# Fitting an antibody to a YgjP-like metallopeptidase domain

The binder, an antibody Fv, covers a mostly helical surface of a YgjP-like metallopeptidase domain-containing protein from the Parcubacteria group. Aromatic side chains lie there among polar and charged ones.

Target: MSEIKIILKRVRRSRHLRLSIGADGSVLLTRPFWVSEKAARYFLHTKADWLKAQWQKGRASDDNYFRRGGREDYLRNKEKARALVVPRLDYFNQFYNFKFRRLSIRDQRSRWGSCSRNGGLNFNYRLVFLPPNLADYLIVHELCHLGEFNHSPAFWKLVARTIPDYENRRRLLRKL

Starting antibody: VH: QVQLQESGPGLVAPSQSLSITCTVSGFSLTKYAVNWVRQPPGKGLEWLGMITQRGDPTYNSALKSRLSISKDNSKSQVFLKMNSLHTDDTARYYCARFNKGSMDYWGQGTTLTVSS VL: DIVLTQSPASLSASVGETVTITCRASGNIYNFLAWYQQKQGKSPQLLVYYASKLADGVPSRFSGSGSGTQYSLKINSLQPDDFGSYYCQHATPHYMTFGGGTKLEIK

All structures and binding outcomes here are computed rather than measured. Antibody residues carry H: (heavy) or L: (light) and are numbered sequentially along each chain; unprefixed residues belong to the target. Each variant is made from and compared with the reference, the best design so far.

## CDR-H3 and the light-chain loops

Q: Would you expect H:G101M to help the antibody engage the target?

A: No, it should hinder engagement severely. H:Gly101 in CDR-H3 makes a backbone hydrogen bond with Gln94, whereas the variant cannot be placed reliably. The loop may need glycine's small size or flexibility.

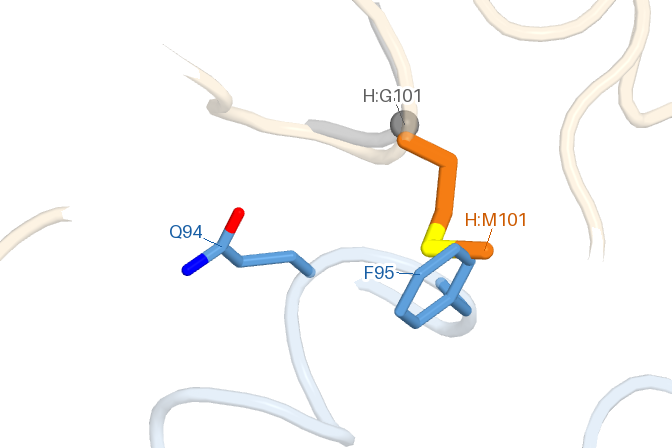
H:G101M overlaid on the reference pose, with the old residue gray, the new one orange, and target Gln94 and Phe95 blue. These views use one predicted model apiece and draw its polar contacts as dashes; some don't hold up in repeat predictions, and the text doesn't count them.

Q: What is the predicted binding consequence of L:Y30F with L:P93L?

A: Decline, and a steep one. L:Tyr30 in CDR-L1 contacts Lys157 and Arg161, while L:Pro93 in CDR-L3 nestles against Tyr91, Phe92, Phe95 and Thr162. No dependable pose emerges for the variant. Leucine may crowd the aromatic patch, though either change could be responsible.

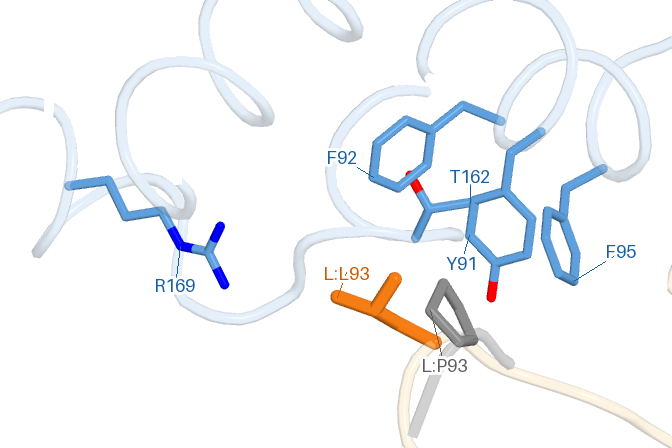
L:P93L overlaid on the reference pose beside Tyr91, Phe92, Phe95 and Thr162.

Q: Are L:Y50M and L:A91W likely to make the antibody stickier?

A: No, it is predicted to be far less sticky. L:Tyr50 in CDR-L2 grazes Phe95, Tyr96 and Asn97, and L:Ala91 in CDR-L3 grazes Phe95. Tryptophan may be too bulky here, but the variant's placement is too uncertain to tell.

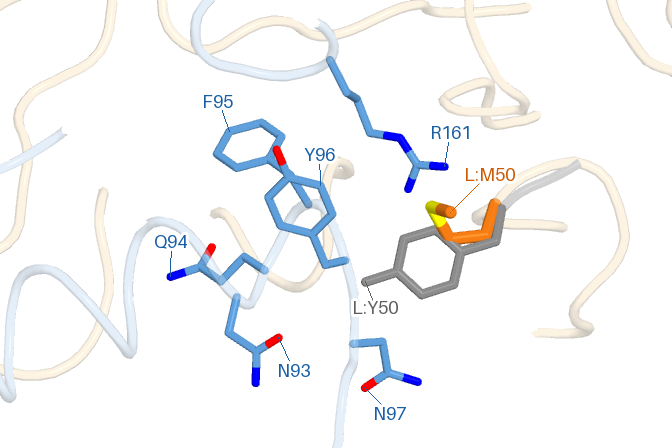
L:Y50M overlaid on the reference pose near Phe95, Tyr96, Asn97 and Arg161.

## Around Tyr91 and Ala160

Q: Is binding preserved with H:T58D and L:Y30H?

A: Preserved and greatly improved, by prediction, so both carry forward. In CDR-H2, H:Asp58 brushes Tyr91, where threonine has no consistent contact. L:His30 rests on Ala160, replacing tyrosine's contacts with Lys157 and Arg161. Elsewhere, H:Arg54 gains a salt bridge with Asp90, and H:Asn99 a hydrogen bond to Asn97. The antibody seems to settle differently, though neither change can be credited alone.

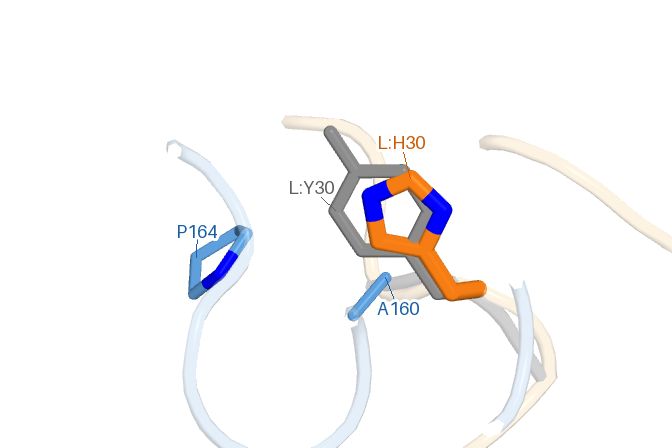
L:Y30H beside Ala160 and Pro164, with the earlier antibody overlaid on the new pose.

Q: With H:T52A, would the antibody hold on more firmly?

A: Yes, more firmly in the model, and the change is kept. H:Thr52 leans on Tyr91, while alanine only skims Tyr91 and Gln94. Neighbouring H:Gln53 gains a backbone hydrogen bond to Gln94, suggesting that a smaller side chain lets CDR-H2 sit more favorably.

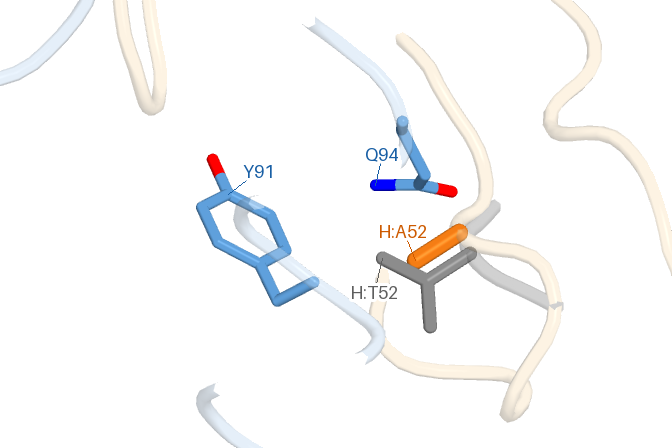
H:T52A beside Tyr91 and Gln94.

## The span from Asp90 to Arg161

Q: Does H:F98L with H:K100S make a better binder than the reference?

A: No, it is predicted to be far poorer. In CDR-H3, H:Phe98 lies against Gln94 and Phe95, while H:Lys100 makes a backbone hydrogen bond with Gln94 and contacts Tyr96 and Asn97. Smaller replacements probably sacrifice packing, but no trustworthy pose confirms this.

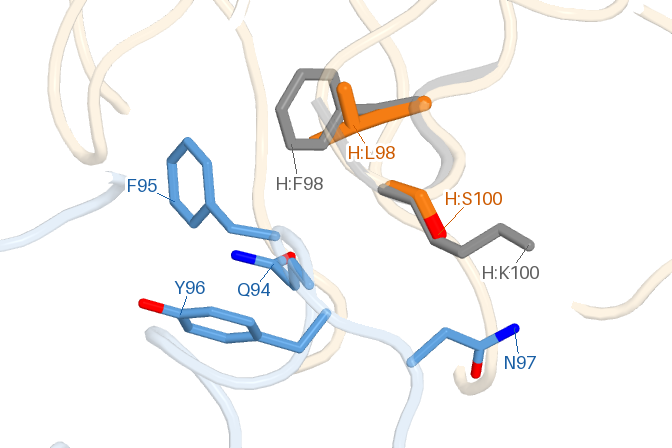
H:F98L and H:K100S overlaid on the reference pose near Gln94, Phe95, Tyr96 and Asn97.

Q: Would you expect H:R54K, H:N99Q and L:Y50W to aid engagement?

A: No, they should hinder it badly. In the reference, H:Arg54 pairs with Asp90, H:Asn99 hydrogen-bonds to Asn97, and L:Tyr50 to Arg161. The variant finds no reliable placement. Each change keeps similar chemistry but alters reach or shape, which polar contacts may tolerate poorly.

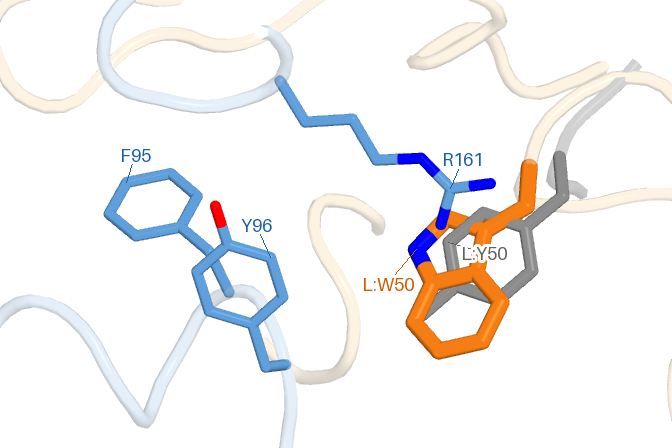
L:Y50W near Phe95, Tyr96 and Arg161.

Q: What verdict describes the expected binding effect of H:K100Q, L:H30W and L:P93I?

A: Decline, by a wide margin. The original residues meet Gln94, Tyr96 and Asn97 (H:Lys100), Ala160 (L:His30) and the aromatic patch (L:Pro93). Without a credible pose the cause stays open, although this is another setback involving the proline.

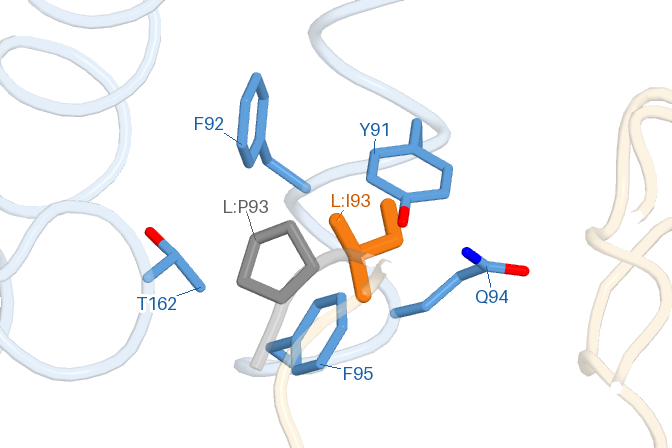
L:P93I overlaid on the reference pose beside Tyr91, Phe92, Phe95 and Thr162.

Q: Is H:R54Y likely to make the antibody stickier?

A: No, it is predicted to be much less sticky. Tyrosine keeps this CDR-H2 position against Pro87 and Asp90, but the salt bridge becomes a hydrogen bond, and H:Gln53 loses its backbone bond to Gln94. In this setting, the ring apparently cannot repay those losses.

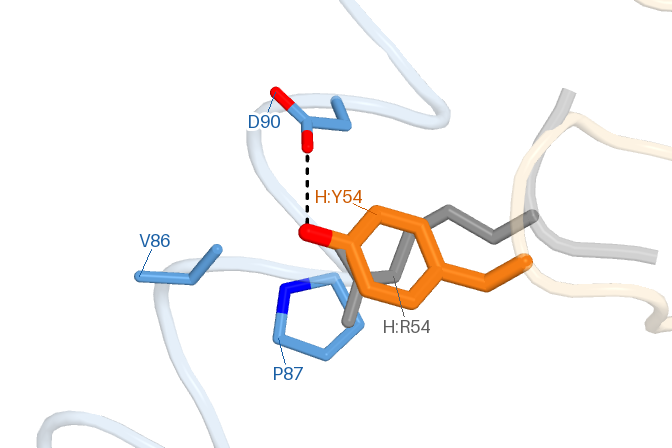
H:R54Y beside Val86, Pro87 and Asp90.

Q: Is binding preserved when H:R54Y comes with L:F32M and L:H94G?

A: Preserved and improved in the prediction, and all three carry forward. H:Tyr54 contacts Pro87 and Asp90 without the salt bridge. L:Met32 in CDR-L1 retains phenylalanine's contacts with Phe95 and Arg161. L:Gly94 in CDR-L3 keeps the backbone hydrogen bond to Tyr91 but sheds histidine's side-chain contacts there.

Gln94 gains hydrogen bonds with the H:Ala33 backbone and H:Gln53, and L:His30 reaches Pro164. The earlier backbone bond of H:Gln53 disappears, as does the bond from H:Asn99 to Asn97. Since H:R54Y alone fares badly, the light-chain changes probably allow a fit that accommodates it.

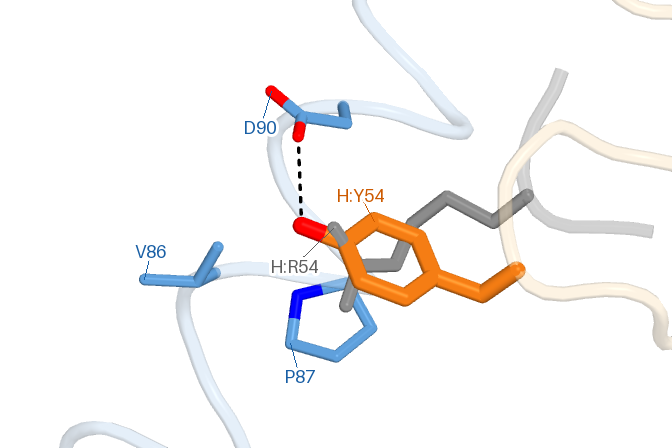
H:R54Y in the combined variant, near Val86, Pro87 and Asp90.

## CDR-H3 at Gln94 and Phe95

Q: With H:F98L alone, would the antibody hold on more firmly?

A: No, its modelled hold is less firm. Leucine keeps the contact with Gln94 but loses Phe95, suggesting that phenylalanine's broad ring is useful for spanning both.

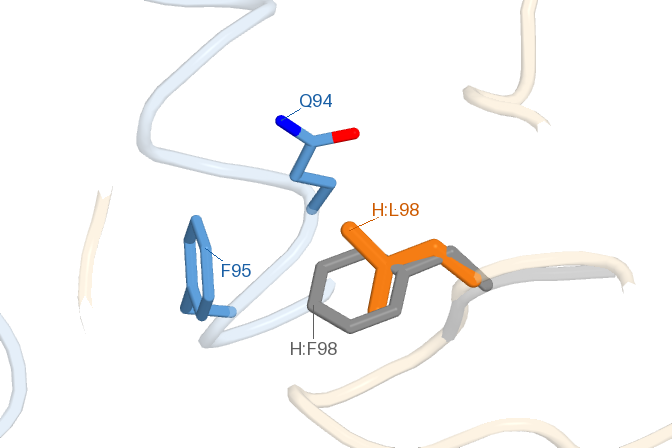
H:F98L beside Gln94 and Phe95.

Q: Is the H:F98H variant a better binder than the reference?

A: No, it is computed to be poorer. Histidine still touches both residues and adds a hydrogen bond to Gln94. However, H:Ala33 and H:Gln53 lose their bonds to Gln94, and L:Met32 leaves Phe95. A new polar partner may disrupt more than it adds.

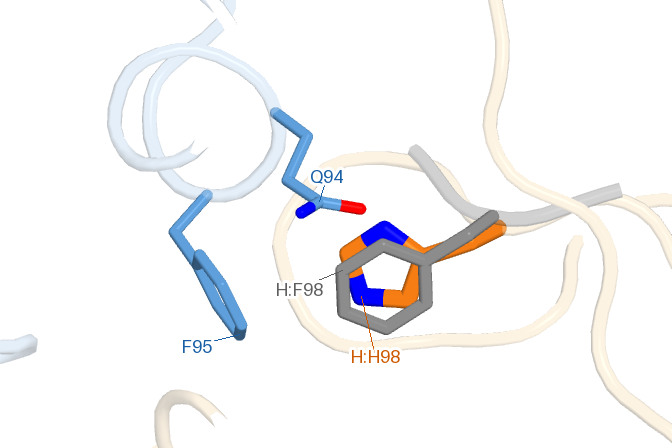
H:F98H beside Gln94 and Phe95.

## CDR-H2 at Pro87 and Asp90

Q: Would you expect H:Q53P to help engagement?

A: Yes, it should help, and it joins the reference. Proline gives up glutamine's hydrogen bond and packing with Gln94 and rests on Asp90. H:Ala33 now packs against Gln94, H:Tyr54 reaches Val86, and H:Asn99 regains its bond to Asn97. Proline's constrained backbone may favor a loop shape that suits the helix.

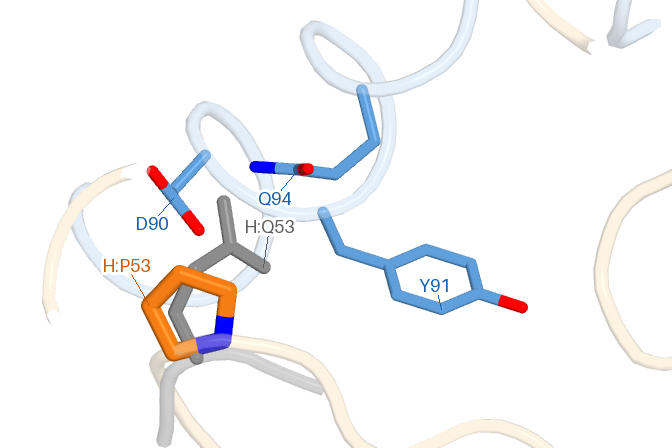
H:Q53P near Asp90, Tyr91 and Gln94.

Q: What is the predicted binding consequence of H:Y54R?

A: Decline. Tyrosine covers Val86, Pro87 and Asp90, whereas arginine contacts only Pro87 and does not recover its salt bridge. H:Pro53 also trades Asp90 for Gln94. The preferred residue here seems to depend on its surroundings.

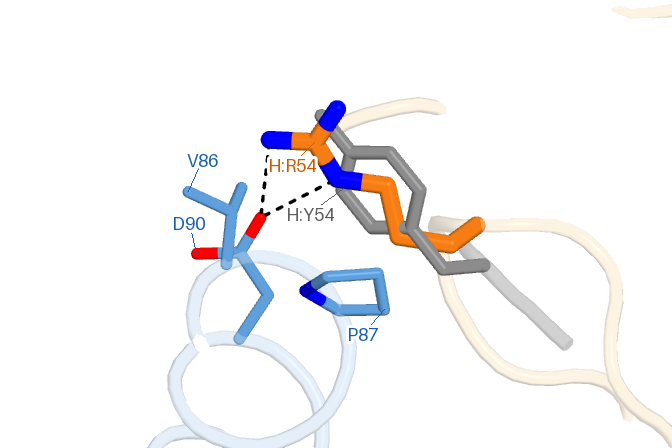
H:Y54R beside Val86, Pro87 and Asp90.

## CDR-H1 and the loops around Phe95

Q: Are H:A33N and L:Y50T likely to make the antibody stickier?

A: No, it is expected to be far less sticky. In CDR-H1, H:Asn33 contacts Tyr91 in place of alanine's packing and backbone bond with Gln94. L:Thr50 loses tyrosine's hydrogen bond to the Phe95 backbone and only grazes Arg161, plausibly because it is too short. L:His30 gains contact with Arg161, but H:Pro53 and H:Tyr54 leave Asp90, and the latter also leaves Val86. Either change could drive this rearrangement.

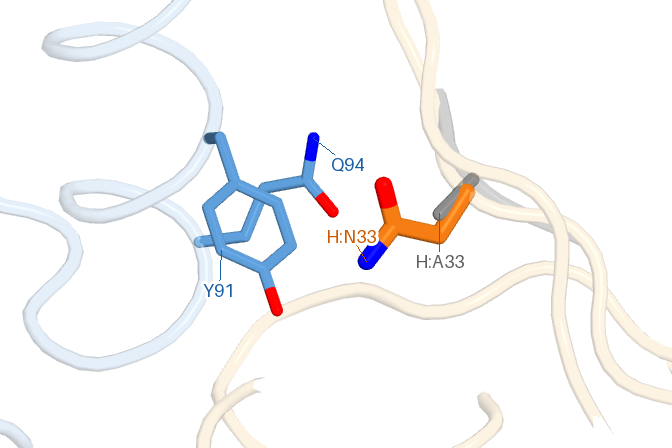
H:A33N near Tyr91 and Gln94, with the earlier antibody overlaid on the new pose.

Q: Is binding preserved with L:H30R and L:M32L?

A: No, predicted binding is reduced. Arginine keeps histidine's contacts with Ala160 and Pro164, while leucine retains Phe95 but loses Arg161. H:Gly101 gains a backbone bond to Gln94, evidently without compensating. Leucine's shorter reach or the added positive charge near Arg161 could explain the drop.

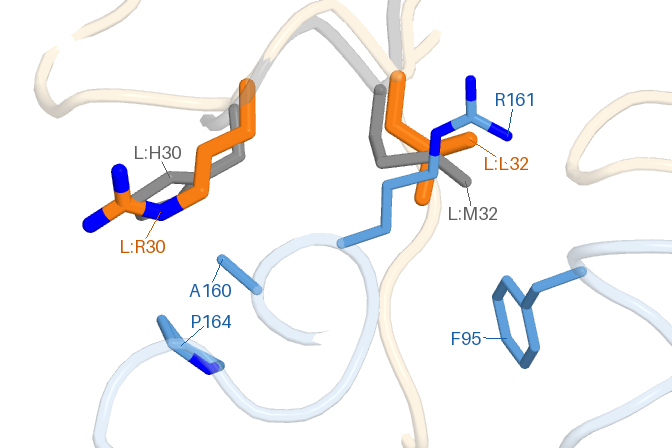
L:H30R and L:M32L near Phe95, Ala160, Arg161 and Pro164.

Q: With H:Y32R, H:G101K and L:P93Y, would the antibody hold on more firmly?

A: No, far less firmly, as modelled. H:Tyr32 in CDR-H1 lightly touches Gln94 and Asn97, H:Gly101 skims Gln94 and Phe95, and L:Pro93 sits in the aromatic patch. The variant has no convincing placement. Added bulk at the glycine or proline is a plausible cause, consistent with earlier variants.

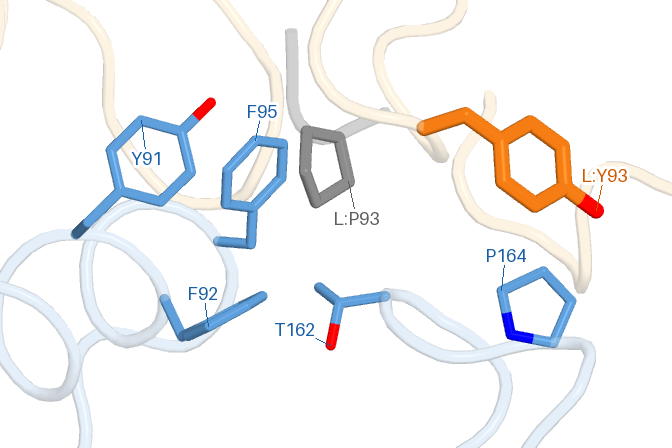
L:P93Y overlaid on the reference pose beside Tyr91, Phe92, Phe95 and Thr162.

## The whole interface

The best design overall carries H:T52A, H:Q53P, H:R54Y, H:T58D, L:Y30H, L:F32M and L:H94G. It is predicted to bind far better than the start, with a confidently modelled interface.

Final antibody: VH: QVQLQESGPGLVAPSQSLSITCTVSGFSLTKYAVNWVRQPPGKGLEWLGMIAPYGDPDYNSALKSRLSISKDNSKSQVFLKMNSLHTDDTARYYCARFNKGSMDYWGQGTTLTVSS VL: DIVLTQSPASLSASVGETVTITCRASGNIHNMLAWYQQKQGKSPQLLVYYASKLADGVPSRFSGSGSGTQYSLKINSLQPDDFGSYYCQHATPGYMTFGGGTKLEIK

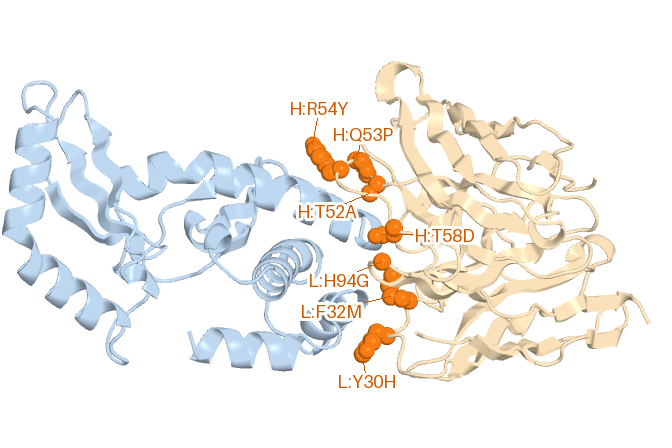
The final complex, with the target pale blue, the antibody pale orange and the changed side chains as orange spheres.

The predictions favor a binder centered on Tyr91, Gln94 and Phe95. Compact L:Pro93 fits the aromatic patch, and a nonpolar ring at H:Phe98 spans Gln94 and Phe95. Backbone hydrogen bonds tie H:Lys31, H:Ala33 and H:Lys100 to Gln94, while H:Met50, H:Asp58 and L:Gly94 meet Tyr91 and H:Asn99 bonds to Asn97.

Along the helix toward Val86, they favor small H:Ala52, rigid H:Pro53 and aromatic H:Tyr54, the last only alongside the other changes. Across the site, L:His30 covers Ala160 and Pro164, and flexible L:Met32 and hydroxyl-bearing L:Tyr50 each reach both Phe95 and Arg161.

They disfavor bulk at H:Gly101 and leucine or histidine at H:Phe98. Replacing L:Pro93 or L:Tyr50 also looks risky, though neither is changed in isolation. A new hydrogen bond appears worth having only if the surrounding contacts survive.